Scientist: The target is an FHA domain-containing protein from the Terrabacteria group, possibly just one domain of it: MAVRHGAPTGEEVPLLGQRLVVGRFDPETGPVDVDLSASADAAHISRQHGELSREADGRWVVRDLGSTNGVFVKAGADPAFGPRITAPRPLSNGDEVAFGNARFIFKTE

The starting binder is a nanobody, numbered sequentially along its chain: DVQLVESGGGLVQPGGSLRLSCAASESVSSYIISAWYRQGPGEQRELVAVIRSNGKTYYADSVKGRFTISRDNAKNMVYLLMSNLRPEDTAVYYCNRGPNSPWGQGTQVTVSS

Co-folded model of the target and the binder:
Amino acid sequence: MAVRHGAPTGEEVPLLGQRLVVGRFDPETGPVDVDLSASADAAHISRQHGELSREADGRWVVRDLGSTNGVFVKAGADPAFGPRITAPRPLSNGDEVAFGNARFIFKTE
Amino acid sequence: DVQLVESGGGLVQPGGSLRLSCAASESVSSYIISAWYRQGPGEQRELVAVIRSNGKTYYADSVKGRFTISRDNAKNMVYLLMSNLRPEDTAVYYCNRGPNSPWGQGTQVTVSS
């Protein structure tokens, strides 16, 4: 399981463990599991922005942790991102997830 | 999983120096930070230093100016150089890559006259 950053890097981020907090480091809130503080999109990223977690049945979901700019999902077959999520959203291979403006493709392999 | 193994601890006099090492079993994404934590006797684990993939660092106020975190990506190593050690630096030191990553055994640092 991995998420792959789209442009500019295309870098894969392996989903190690059962839960990964996505955001940017801040001394008051501490480190996060996926740190976007060095990216061009950092200004639109909350310190604790979203979460990727593995459910007991093995599927992954994404959650918004109260971010300022939202978390969004584009199903692989859809032409555009859906609205800001308000509840945990299950992910399928090829779905795109956005934390603010930072876009990642969810991949099962 | 990437496994992290701490080493380099020991007994040292006040004012002395030690370099801790954190060995990773494999390379990780540039979106993954590296951090050193410590836990003193009867205390909660506290963040000591962070190095981001772009090289930017953070230090807790209690160690700023005395400790230096660094990374050697070719060797998958993260280091903590500790200088001018004080008795209050006595702790088990742990490296980690995020709040939900597993903890290693740590390495004991004891600063004692």

Where do they meet?

Colleague: Largely along the target's loops. The nanobody's CDR1 lies by target E11, V13 and D35, its CDR2 by F25 and P27, and its CDR3 by R19 and P31 to D33. All the complexes are models, and the binding outcomes are predictions drawn from them, not measurements.

Scientist: Each round alters the template, the best design so far. What does S30T in CDR1 do?

Colleague: Predicted binding is essentially unchanged, so the template stays. Threonine keeps serine's hydroxyl and a hydrogen bond to target E11. The backbone bond to E11 goes, while binder S53 gains one to the backbone of target D35.

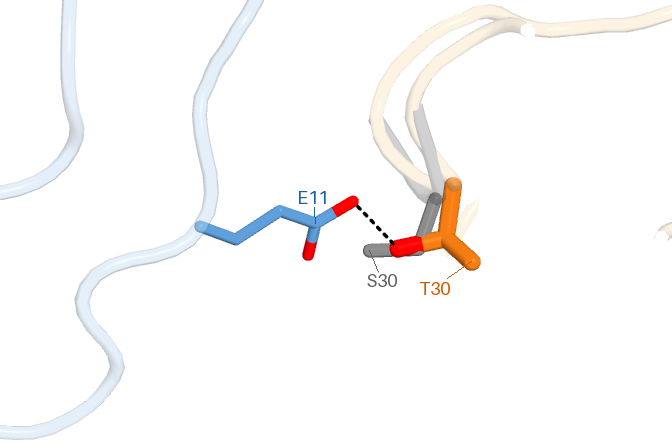
S30T beside target E11, with the old side chain gray, the new one orange and target residues blue. Only one of the repeated predictions is pictured each time, with dashes for its possible hydrogen bonds; the text counts only contacts that most of the models share.

Scientist: And I33Y, also in CDR1?

Colleague: It is computed to be strongly unfavorable. Isoleucine rests against target P31 and D35, whereas the tyrosine variant cannot be placed reliably on the target, leaving no contacts to explain the loss.

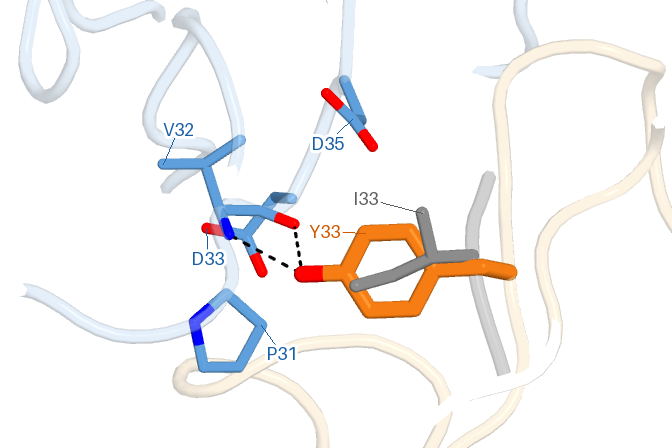
I33Y with target P31, V32, D33 and D35.

Scientist: What about N100Y in CDR3?

Colleague: That is a poorer predicted binder. Asparagine hydrogen-bonds to target R19 and D33. Tyrosine leans on R19 and V21 without those bonds, and binder P99 loses touch with target P31. The added bulk apparently cannot replace the polar pairing.

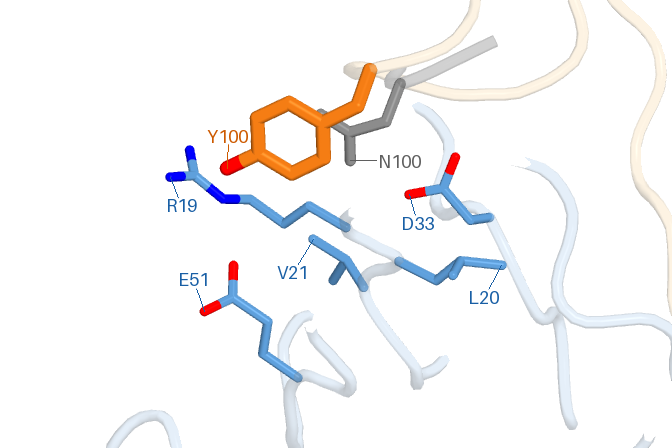
N100Y with target R19, V21 and D33.

Scientist: How does I32Y in CDR1 fare?

Colleague: It is more likely to bind, by the model, and becomes the template. Isoleucine only grazes target V13 and D33. Tyrosine fits against P14, L16, D33 and V34 and hydrogen-bonds to the backbone of P14 and L16, so its ring seems to fill unused space while its hydroxyl anchors it. Binder S53 also gains bonds to target D35 and A38.

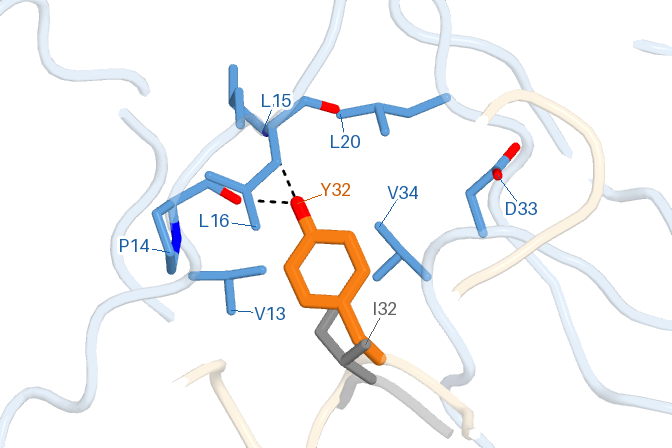
I32Y with target P14, L16, D33 and V34.

Scientist: Next door, Y31Q?

Colleague: The substitution is computed to be unfavorable. Tyrosine lies against target E11, V13 and L36, and of these glutamine keeps just V13. The backbone bond to target D35 survives, so the cost may come from covering less surface.

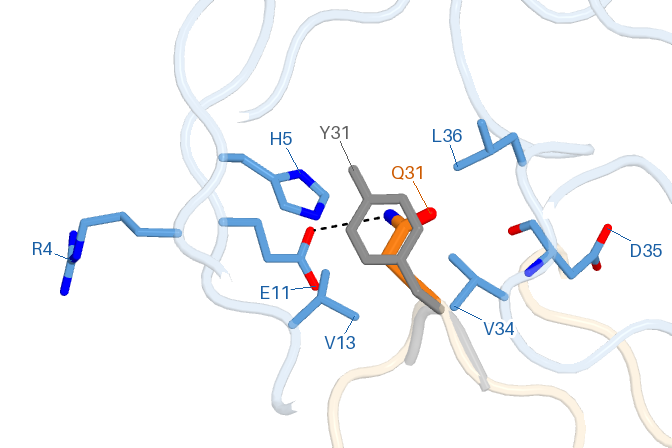
Y31Q with target E11, V13, D35 and L36.

Scientist: Back in CDR3, N100I?

Colleague: By the model, it is far less likely to bind. No dependable arrangement of the complex emerges. Isoleucine's side chain cannot make asparagine's hydrogen bonds and would bring hydrocarbon up to charged target R19 and D33, a plausible mismatch.

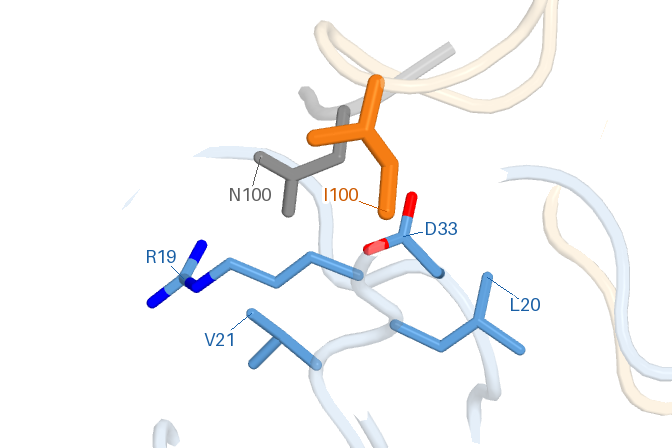
N100I with target R19 and D33.

Scientist: What happens with Y31H?

Colleague: It makes a poorer predicted binder, and Y31 stays. Histidine touches the same target residues, E11, V13 and L36, and retains the backbone bond to D35, so the contacts don't explain the drop. Like glutamine, it is smaller and more polar than tyrosine, which may matter.

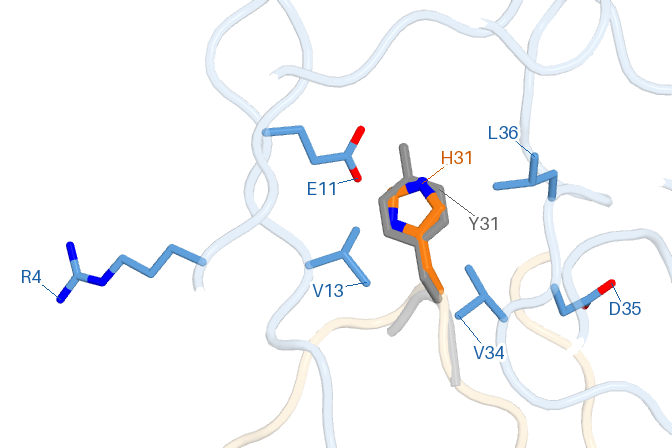
Y31H with target E11, V13, D35 and L36.

Scientist: And N100L?

Colleague: Leucine is computed to be highly unfavorable, again with no trustworthy placement. It is close to asparagine in size and shape, which suggests that the amide's hydrogen bonding is what this position needs.

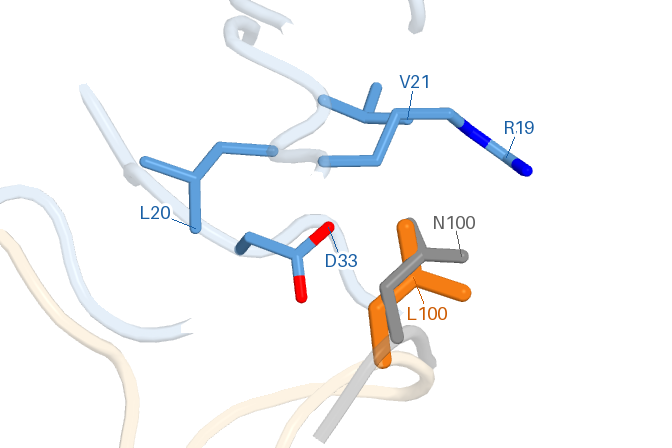
N100L with target R19 and D33.

Scientist: What does V28I in CDR1 bring?

Colleague: No real change in predicted binding, and it is not kept. Valine just brushes target L16, and isoleucine finds no consistent partner. Binder S53 loses bonds to target D35 and A38, and binder N54 leaves target S37, at no evident cost.

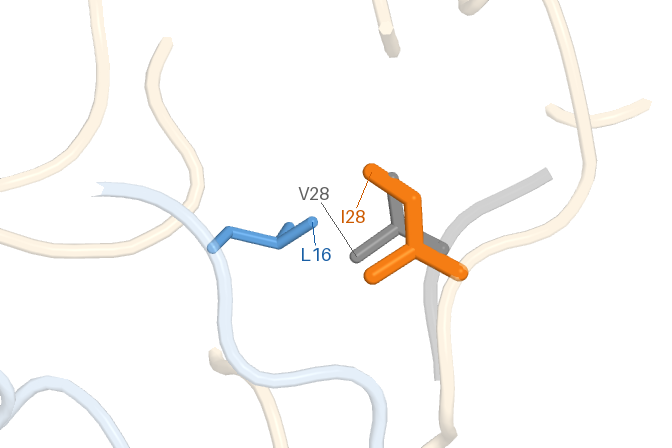
V28I near target L16.

Scientist: Moving to CDR2, R52W?

Colleague: This is a better predicted binder and the new template. Arginine lies against target F25. Tryptophan does too, and adds a hydrogen bond to target D35; its broad ring may suit the exposed phenylalanine better than a flexible, charged chain. The gain comes despite lost contacts from binder V2, V50 and S53 to target L16, F25 and D35, respectively.

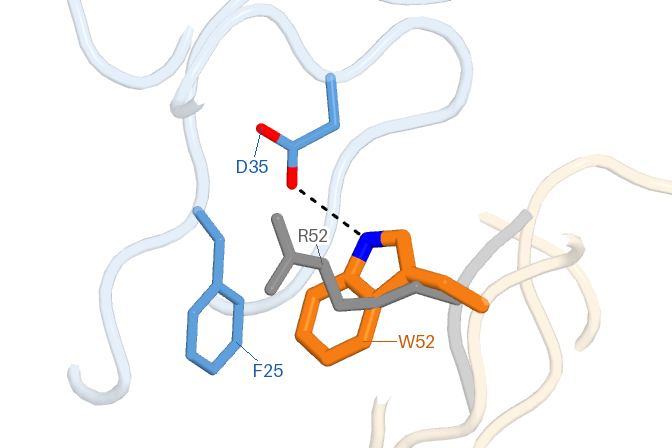
R52W with target F25 and D35, the old binder laid onto the new pose.

Scientist: How about S30I?

Colleague: It is computed to be about neutral, so serine remains. In this template serine hardly reaches target L16. Isoleucine contacts target E11 and bonds to it through the binder's backbone, while binder Y31 picks up target H5. Extra contacts evidently need not improve a prediction.

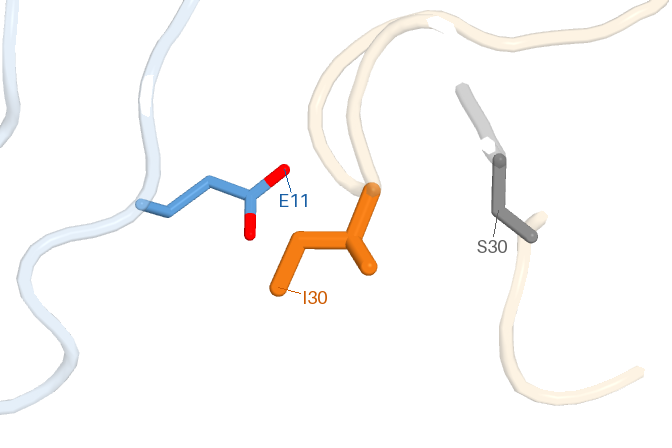
S30I with target E11, the old binder laid onto the new pose.

Scientist: And I33F?

Colleague: Phenylalanine is computed to be favorable and joins the template. Isoleucine here touches only target P31, while the ring spans P31 and V32, probably covering that nonpolar patch more fully. Binder W52 loses its bond to target D35, so that bond looks dispensable.

Scientist: Why would tyrosine have behaved so differently?

Colleague: Its hydroxyl may be unwelcome there. But I33Y is made on the starting design, without binder Y32 and W52, so the comparison does not isolate the hydroxyl.

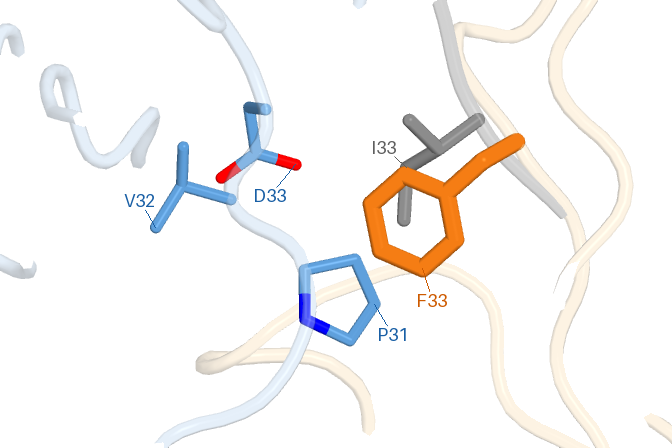
I33F with target P31, V32 and D33.

Scientist: What is the outcome for Y32H?

Colleague: The design is less likely to bind, by the model. Histidine hydrogen-bonds to the backbone of target P14 and D33, but lacks tyrosine's bond to L16 and its contacts with L20 and V34. The shorter ring seems to fill the space incompletely.

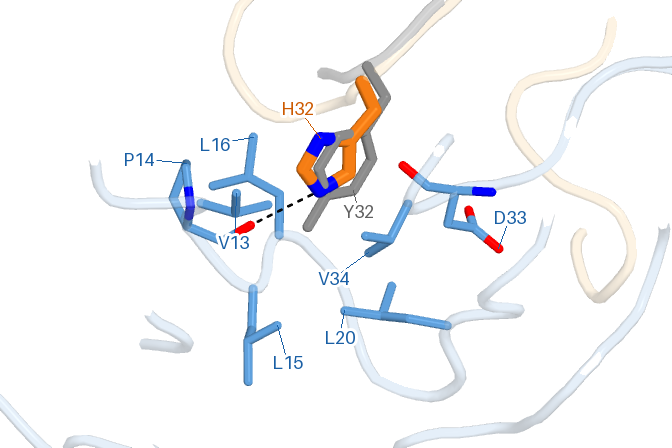
Y32H with target P14, L16, L20, D33 and V34.

Scientist: And V50M in CDR2?

Colleague: A much poorer predicted binder results. Valine sits against target P31. Methionine reaches F25 as well, but binder framework residue L47 loses its contact with P31. The longer chain may crowd a snug junction, though the contacts alone hardly account for so large a drop.

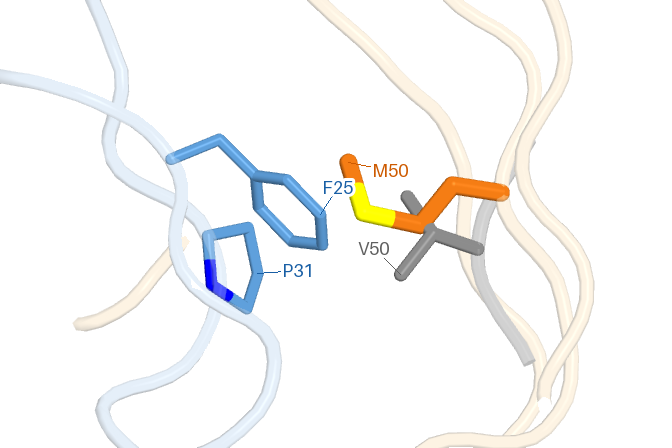
V50M with target F25 and P31.

Scientist: Further along CDR2, Y58W?

Colleague: It is about as likely to bind, by the model, and the template keeps tyrosine. Both rings lie against target F25 and P27, so either aromatic appears adequate. Binder N100 gains a hydrogen bond to target R19 without shifting the outcome.

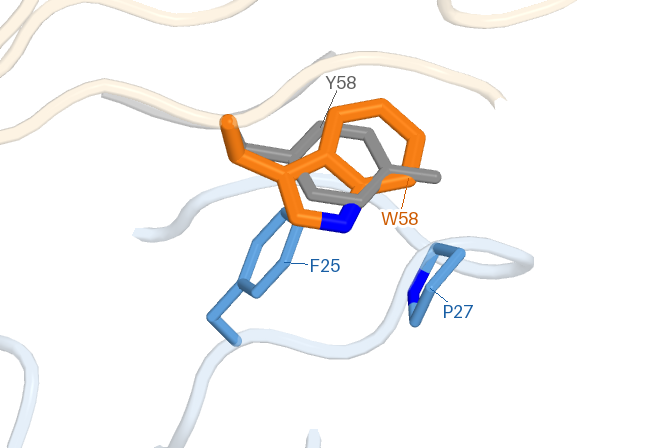
Y58W with target F25 and P27.

Scientist: What about S30R?

Colleague: The prediction stays level, and arginine is not adopted. It settles against target L16, which serine only skims. With threonine and isoleucine also neutral, this looks like a tolerant position on the rim.

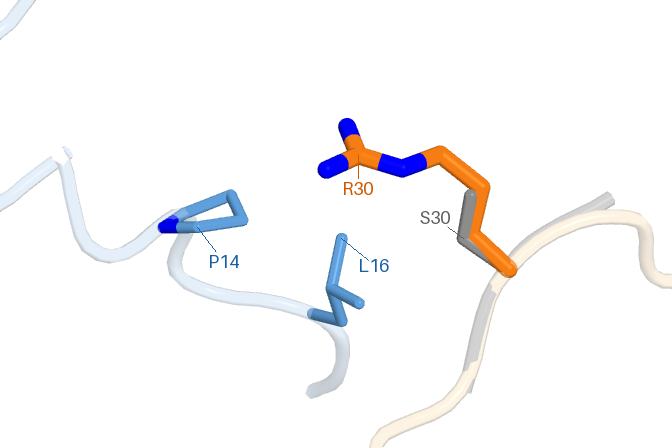
S30R with target P14 and L16.

Scientist: How does Y32K compare?

Colleague: It is computed to be very unfavorable. Lysine makes only glancing contact with target P14 and D33, losing tyrosine's backbone bonds and its fit against L16, L20 and V34. A charge probably sits badly among those nonpolar residues, even with acidic D33 nearby.

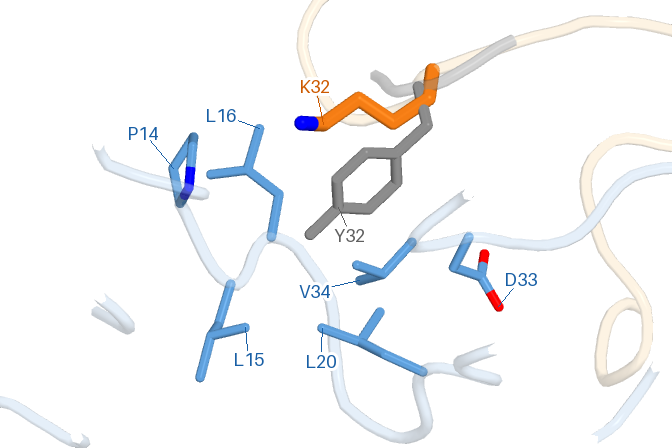
Y32K with target P14, L16, L20, D33 and V34.

Scientist: And P99G in CDR3?

Colleague: Binding becomes far less likely, by the model. Proline nestles against target V21 and V32, while glycine offers only a backbone bond to D33. Binder N100 loses its bonds to target R19 and E51, and binder Y32 leaves target V34, although binder Y31 and F33 gain contacts. Proline's rigidity may hold the loop in position.

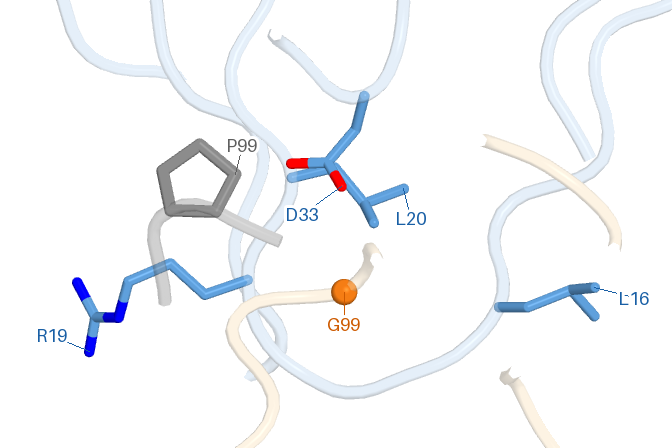
P99G with target R19 and D33, the old binder laid onto the new pose.

Scientist: What does Y32A do?

Colleague: It gives a poorer predicted binder, so tyrosine stays. Alanine scarcely touches target D33, and the ring's contacts and hydrogen bonds vanish. The loss is milder than with lysine, suggesting that an empty space costs less than a misplaced charge.

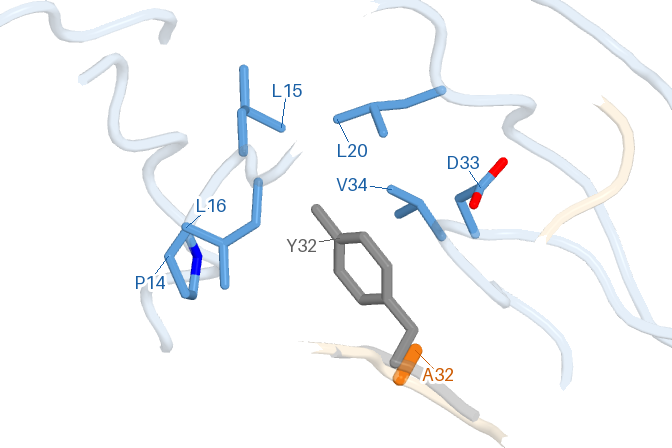
Y32A with target P14, L16, L20, D33 and V34.

Scientist: Which design is best overall?

Colleague: I32Y/I33F/R52W, a far better predicted binder than the start, with a confidently modeled interface: DVQLVESGGGLVQPGGSLRLSCAASESVSSYYFSAWYRQGPGEQRELVAVIWSNGKTYYADSVKGRFTISRDNAKNMVYLLMSNLRPEDTAVYYCNRGPNSPWGQGTQVTVSS

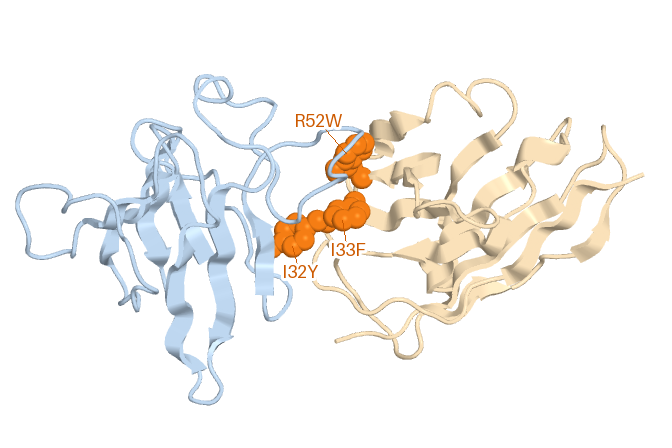
The whole final complex, target pale blue and binder pale orange, with side chains that differ from the start as orange spheres.

Scientist: So what does this target want from a binder?

Colleague: The predictions favor aromatic rings on its nonpolar patches. Binder Y32 fits among target L16, L20 and V34 while bonding to the backbone of P14 and L16. Binder F33 covers target P31 and V32. Around target F25, they favor tryptophan at binder position 52 and accept tyrosine or tryptophan at 58, with binder L47 and a compact V50 beside target P31.

In CDR3 they favor a rigid P99 against target V21 and V32, and a small, polar N100, which in the final model bonds to target E51 and the backbone of R19. Tyrosine is also preferred at binder position 31, though it is not among the final model's main contacts, while 28 and 30 tolerate the changes tried.

They argue against smaller or charged residues at binder position 32, methionine at 50, glycine at 99, hydrophobic or bulky replacements at 100 and, at least in the starting design, tyrosine at 33.